Fitting a minibinder to a Deinococcus BadM/Rrf2 regulator

A surface that mixes charged and nonpolar side chains poses a double problem: a binder has to cover the greasy atoms while finding partners for any polar groups it takes out of water. This site, on a BadM/Rrf2 family transcriptional regulator from Deinococcus, sets proline, valine and methionine among basic and acidic residues. All structures and binding outcomes here are computed, not measured.

Target sequence: MTTGSASTGKLSTRTAMAVHILTLVGANPDVAHSSEWLAGSLGVHPVMVRQVTSRLRAAGLVETRRGKAGLRLTRPASAMTLLDVYRAVEDGDALLALHARPNPSCPVGSGIQAVLEDVFEEARTAFERSLAARTVADVMARVLSRAG

Starting binder, 93 residues: GPNFDFSDIPGFEDLSDDLQDMVRALAEYAMLEAEENGGNMSREDLERIVEEVRPYMLDEMADFSPEEADQFFDDLLNVVWDGYLEPFIEAQQ

Predicted starting complex, target first:
Amino acid sequence: MTTGSASTGKLSTRTAMAVHILTLVGANPDVAHSSEWLAGSLGVHPVMVRQVTSRLRAAGLVETRRGKAGLRLTRPASAMTLLDVYRAVEDGDALLALHARPNPSCPVGSGIQAVLEDVFEEARTAFERSLAARTVADVMARVLSRAG
Amino acid sequence: GPNFDFSDIPGFEDLSDDLQDMVRALAEYAMLEAEENGGNMSREDLERIVEEVRPYMLDEMADFSPEEADQFFDDLLNVVWDGYLEPFIEAQQ
């Protein structure tokens, strides 16, 4: 793990874009899902859609449709958790980072890393549990009910 | 399509995996546009694509100075055009 590099602090939007794409694909099985059609709904450039879609395909969440332009889900939206999507499109899972070299000659410095690793792992587990408890179908149902 | 090699662009290897994927997606998009137009794509068309994508990449390029970012996009444009698009377009003739 590399430490000490400046962080931008900017949060990734790739998970949100991925869930949006999956909702469109799942809700519109009979239309062509060109990058431009998807990008129009997302409000982003089609290159961004291609990047996210490539990650989703590599993770096995979507596949190219036979005989039609576009995508299909490889499993029902109800079997696809938000954690599955998160892991498909995000690189790292370091929500909180440790400083590199606490002073080993200090009683606090010698022990702080192990203690914080445990605490941060608990936080990461809670984050993952929250995403795993919700599916793309849950999001789709909520979005579509508000449209009607 | 061709296997893209961007390793000779200064700074490419310093990009995150997500940004490297975005560079590949940009190159793929440009190649598909050229193919759909029967090879009727100019260098200026590629410049427009790069400029449209630049803001999305800049958001994640905090480690680059403005000058380093400008140079990176110039180098990217040249590599994609000279190495991939122009040869592809010539092959369509």
């Amino acid at each position: 793990m590399t430490t000490g590099s400046a962080s931008t602090g900017k949060l990734s939007t790739r998970t949100a874009m991925a869930v949006h794409i999956l909702t469109l694909v799942g809700a519109n099985p009979d239309v062509a899902h060109s990058s431009e059609w998807l990008a129009g709904s997302l409000g982003v450039h089609p290159v961004m859609v291609r990047q996210v879609t490539s990650r989703l395909r590599a993770a096995g969440l979507v596949e190219t449709r036979r005989g039609k332009a576009g995508l299909r889900l490889t499993r029902p939206a109800s079997a696809m958790t938000l954690l599955d999507v998160y892991r498909a499109v995000e690189d790292g899972d370091a929500l909180l980072a440790l400083h590199a070299r606490p002073n080993p000659s200090c009683p606090v410095g010698s022990g702080i890393q192990a203690v914080l690793e445990d605490v941060f792992e608990e936080a990461r587990t809670a984050f993952e549990r929250s995403l795993a408890a919700r599916t793309v179908a849950d999001v789709m149902a909520r979005v579509l009910s508000r449209a009607g | 399509g061709p296997n893209f090699d961007f390793s000779d662009i200064p700074g490419f290897e310093d990009l995150s995996d997500d940004l490297q994927d975005m560079v590949r997606a940009l190159a793929e998009y440009a190649m598909l546009e050229a193919e759909e137009n029967g090879g009727n794509m100019s260098r200026e068309d590629l410049e427009r694509i790069v400029e449209e994508v630049r803001p999305y990449m800049l958001d994640e390029m905090a480690d680059f100075s403005p000058e380093e970012a400008d140079q990176f996009f110039d180098d990217l444009l040249n590599v994609v055009w000279d190495g991939y698009l122009e040869p592809f377009i010539e092959a369509q003739q």

At the start, binder helix 1 lays M22, A25 and Y29 across the target stretch from H45 to Q51. Binder D18 forms salt bridges with target R14 and R55, and binder D21 also pairs with R55. From helix 2, binder E52, V53 and Y56 surround target H45, while binder D59 and E60 pair with target K10 and R14, respectively. Each mutant is built from and compared with the reference, meaning the best design so far.

With L26F/E33Q/E52P, the modelled complex seems more loosely bound. In the reference, binder E52 hydrogen-bonds to target H45 and rests against it. Proline cannot reproduce that bond and may distort helix 2, but the mutant has no reliable pose, and the other edits could share the blame.

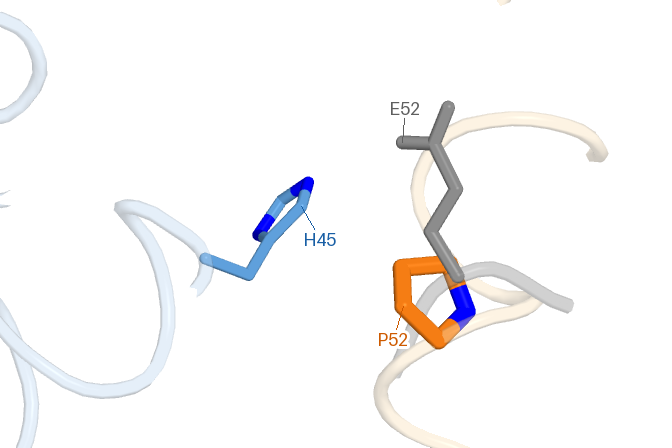
E52P beside target H45, with the old side chain gray, the new one orange and target residues blue. Dashes in these pictures mark polar contacts in a single prediction; the text counts only contacts that most of the models share.

As for D17N/Y29F/L32V/E52K, predicted binding suffers. Phenylalanine keeps the ring that binder Y29 lays against target H45, P46, V47 and R50, whereas E52K reverses a charge beside target H45. The reversal looks more disruptive, though the placement is too uncertain to tell.

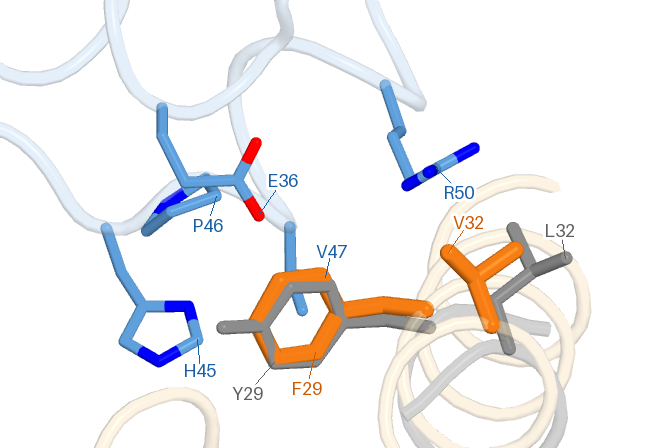
Y29F and L32V with target E36, H45, P46, V47 and R50.

After D17E/A25D/E33D/V53S, the binder is expected to show a large loss in affinity relative to the reference. Binder A25 sits against target R50 and Q51, and binder V53 against target H45 and V47. No dependable pose emerges, but aspartate may crowd the first spot, and serine offers less nonpolar surface at the second.

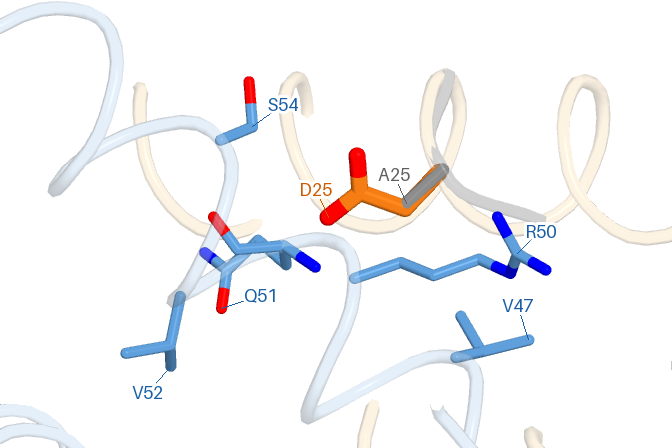
A25D, overlaid on the reference pose, with target V47, R50, Q51 and S54.

The interaction between the target and the D17K/F72Y mutant is predicted to benefit. Binder D17 sits near the like charge of target D91, whereas K17 lies against both D91 and target R55, despite sharing the arginine's charge. Binder D21 and M22 also gain contact with target Q51. Relief of acid repulsion is plausible, although F72Y, which makes no lasting contact, is not tested separately. This mutant becomes the reference.

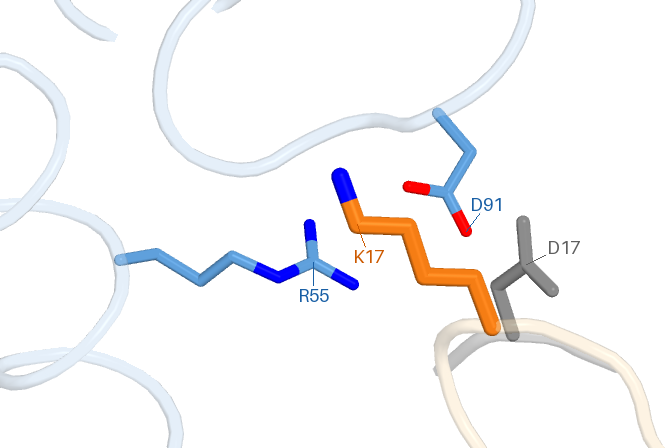
D17K with target R55 and D91.

With the reference as the baseline, Y29P/S65L sharply lowers predicted affinity. Binder Y29, besides its broad packing, hydrogen-bonds to target E36 in this reference, while binder S65 has no regular partner. Proline removes the ring and probably strains helix 1, which could explain why the mutant cannot be placed with confidence.

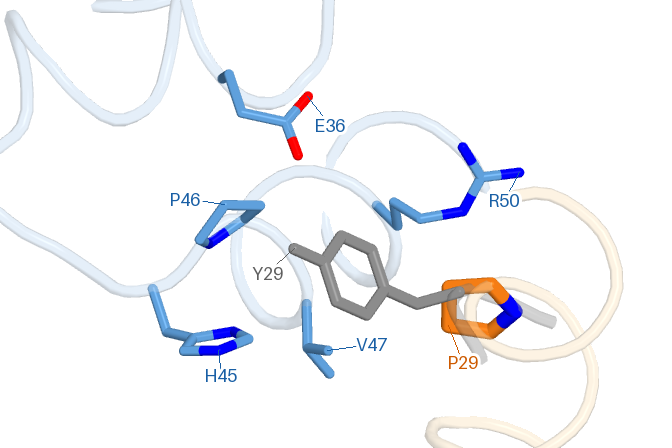
Y29P, overlaid on the reference pose, with target E36, H45, P46, V47 and R50.

With Y56M/D63Y/S65L, the computed complex seems more loosely bound. Binder M56 still touches target H45 and M48 but loses tyrosine's contact with target V44 and its hydrogen bond to the H45 backbone. The binder shifts, and its D59 and E60 salt bridges disappear. New contacts, from binder Y63 to target A6 and binder M22 to target V47, apparently do not compensate.

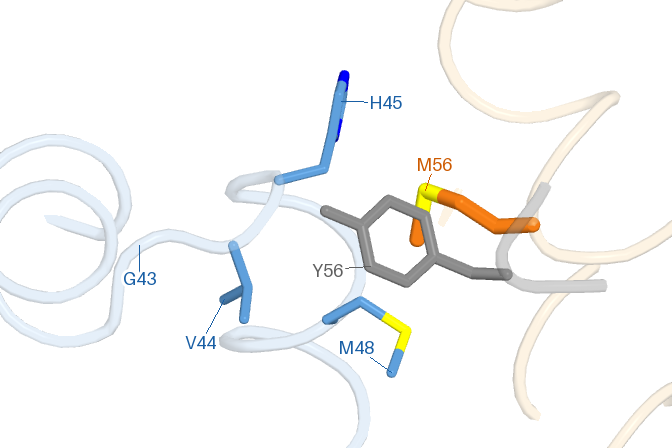
Y56M with target G43, V44, H45 and M48.

In the case of D18K/V53L/Y56T/P66S, predicted binding suffers badly, and no trustworthy pose remains. D18K puts a positive charge where aspartate pairs with target R14 and R55. Meanwhile, V53L and Y56T reshape the binder's hold on target H45. Either repulsion or poorer packing could be responsible.

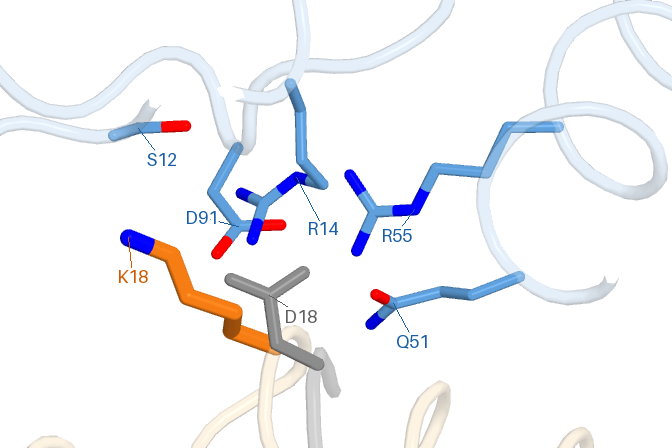
D18K with target R14, Q51, R55 and D91.

After D18P/E33I, the binder is expected to gain affinity over the reference. Binder P18 gives up aspartate's salt bridges, yet nestles against target R14 and D91 and keeps a backbone hydrogen bond to target Q51. Binder I33 makes no persistent contact. Each edit removes an acid near a target acid, D91 or E36, so reduced repulsion may outweigh the lost bridges. Proline is also generally easier to accommodate near a helix's beginning than in its middle. Both edits are carried forward.

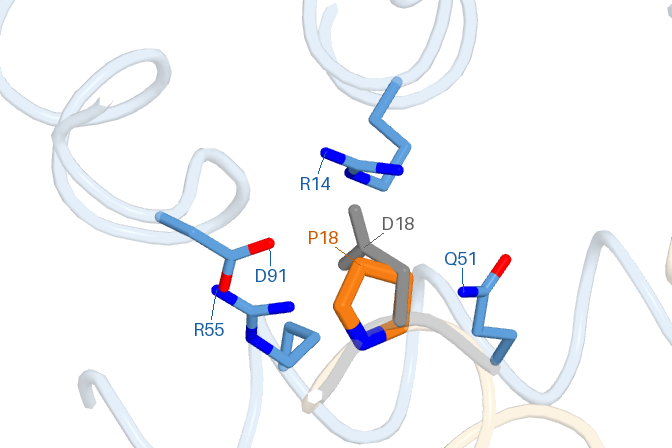
D18P with target R14, Q51, R55 and D91.

The modelled interaction between the target and the Y29E/Y56W mutant suffers. Binder E29 gains a salt bridge to target R50 but loses target E36, H45 and P46. Binder W56 reaches target G43 but gives up target M48 and the bond to the H45 backbone. The pose moves, bringing binder K17 against target G9, K10 and L11 and parting binder P18 from target R14 and Q51. The new contacts seem a poor exchange for the tyrosines' fit.

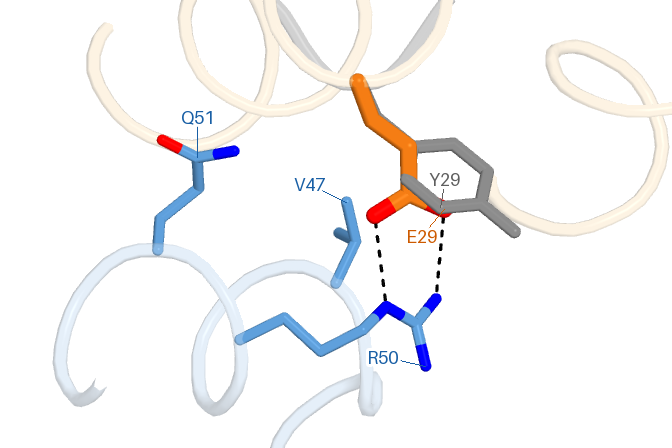
Y29E with target V47, R50 and Q51, the old binder overlaid on the new pose.

Against the reference, M22S/L26F/L32M/E52Y greatly lowers predicted affinity. Serine is probably too short to cover target M48 and Q51 as binder M22 does, and E52Y replaces a partner of target H45. Binder L26 and L32 only graze the target beforehand. With no credible pose for the mutant, the cause stays open.

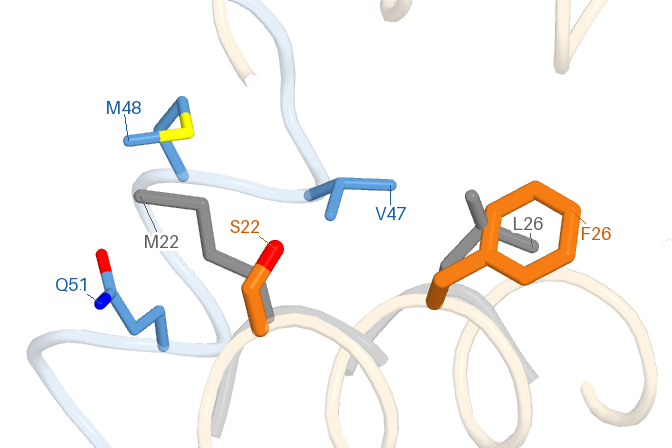
M22S and L26F, overlaid on the reference pose, with target V47, M48 and Q51.

With K17D/V53Y, the predicted complex seems far more loosely bound, and its geometry is uncertain. K17D restores an acid near target D91, while V53Y introduces a large ring where valine fits against target H45 and V47. Repulsion and crowding may both contribute.

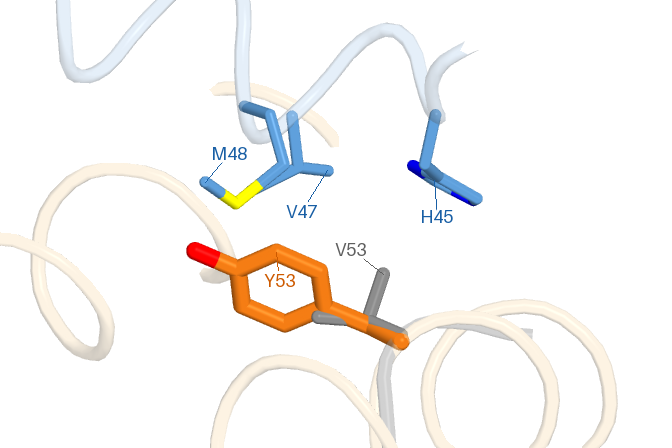
V53Y with target H45, V47 and M48.

As for L26I/E52K, computed binding suffers heavily. Binder L26 only brushes target V47, and isoleucine is a modest change. Suspicion therefore falls on lysine, whose side chain cannot accept a hydrogen bond from target H45 as glutamate can, though there is no reliable structure to confirm it.

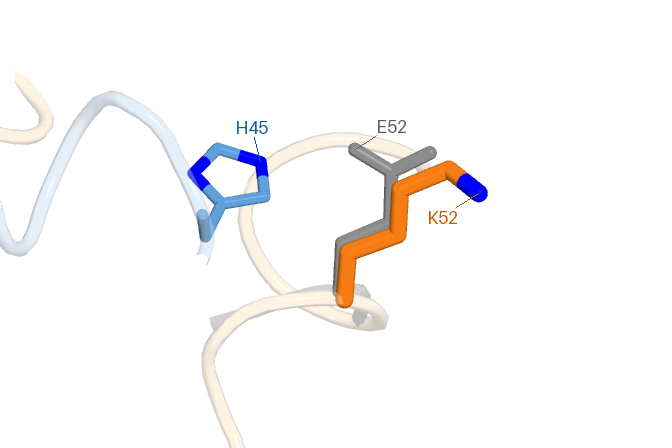
E52K, overlaid on the reference pose, with target H45.

After E52R/E60K, the binder is predicted to show a steep loss in affinity and settles into no clear pose. Both edits turn acids into bases, one facing target H45 and the other target R14. A hydrogen bond is probably lost, and a salt bridge may become a repulsion.

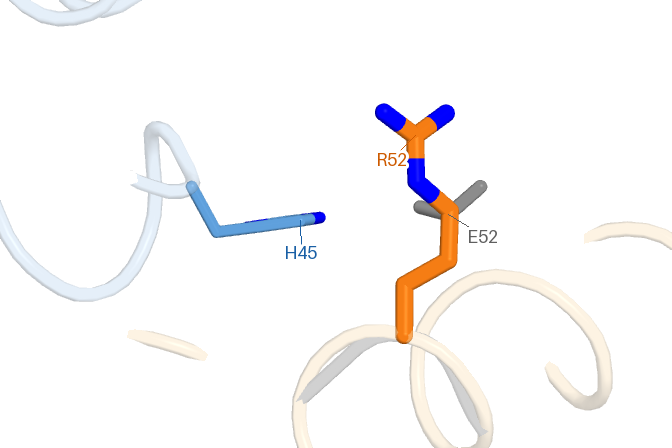
E52R, overlaid on the reference pose, with target H45.

The interaction between the target and the D21E/Y29H/L32D mutant is expected to benefit. The longer binder E21 keeps the salt bridge to target R55 and adds a hydrogen bond to target Q51. Binder D32 turns a glancing contact with target R50 into a salt bridge. Binder H29 retains target P46 and V47 but loses the bond to target E36, and binder P18 and A25 shed some packing. The new polar pairings plausibly outweigh these losses, and all three edits enter the reference.

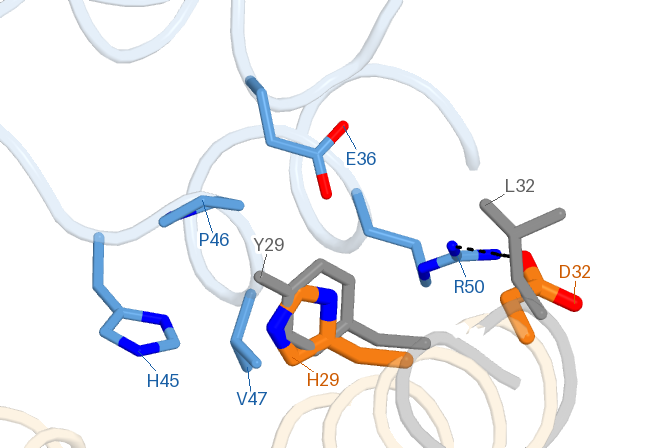
Y29H and L32D with target E36, H45, P46, V47 and R50.

Taking that reference as the baseline, F6L/M22L/V23S/F88Y raises predicted affinity. Binder L22 touches target M48 and Q51 just as methionine does, and the other edited positions have no stable target contact. Binder L26 loses its packing against target V47, as does binder E52 against target H45. The contacts do not explain the gain. All four edits are kept.

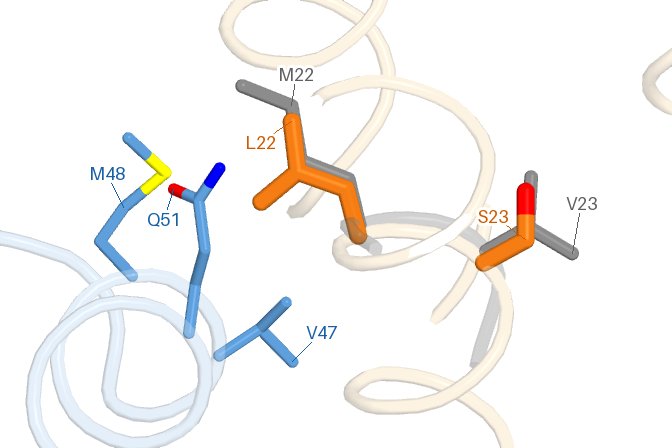
M22L and V23S with target V47, M48 and Q51.

With P18E/E21Q/H29R/D59P, the modelled complex seems much more loosely bound and lacks a convincing pose. E21Q and D59P remove the charges that pair with target R55 and K10. H29R brings a positive charge near target R50, and P18E returns an acid near target D91. Any of these could hurt, as could proline in helix 2.

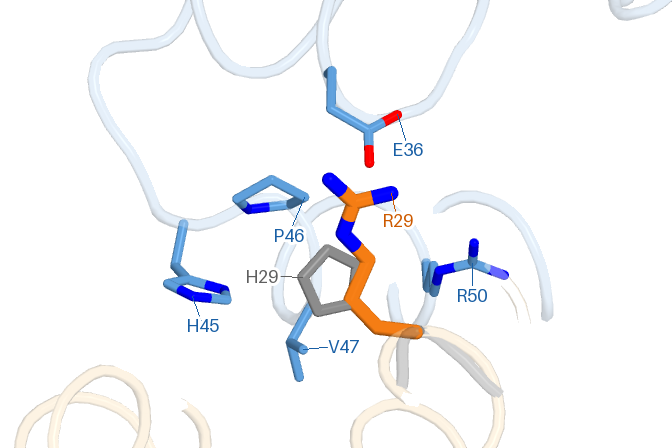
H29R, overlaid on the reference pose, with target E36, H45, P46, V47 and R50.

In the case of N3D/E28D/A62S/N78D, predicted binding is essentially unaffected. Binder residue 28 leans on target R50 as either acid, and the other positions make no consistent contact before or after. The reference stays as it is.

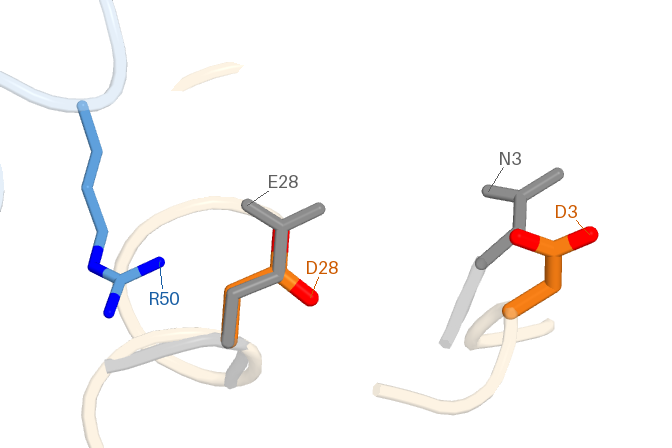
E28D and N3D, with target R50 drawn.

The best design overall is the F6L/M22L/V23S/F88Y mutant, which also inherits D17K/F72Y, D18P/E33I and D21E/Y29H/L32D. It is predicted to bind far better than the starting binder, and its interface is modelled with confidence.

Final sequence: GPNFDLSDIPGFEDLSKPLQELSRALAEHAMDIAEENGGNMSREDLERIVEEVRPYMLDEMADFSPEEADQYFDDLLNVVWDGYLEPYIEAQQ

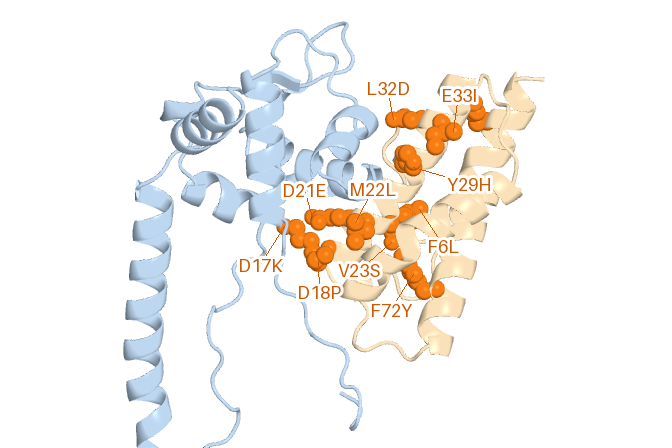
The whole final complex, with the target pale blue, the binder pale orange and side chains that differ from the start as orange spheres.

The predictions favor a closely fitted center bordered by acids that reach the target's basic residues. Because every mutant combines edits, preferences at single positions remain inferences. On binder helix 1, the favored pattern is a nonpolar L22 against target M48 and Q51, a small A25 against target V47 and R50, and a ring, histidine or tyrosine, at position 29 over target P46 and V47. On helix 2, binder E52 hydrogen-bonds to target H45, a compact V53 fits against target H45 and V47, and binder Y56 covers target M48 while bonding to the H45 backbone.

Around this center, the predictions favor binder E21, D32 and D59 paired with target R55, R50 and K10, respectively, and accept either acid at binder position 28. They disfavor acids at binder positions 17, 18 and 33, near target D91 and E36. They also argue against replacing binder E52, especially with a base, resizing V53, giving up Y56, or putting proline at helical positions 29, 52 or 59.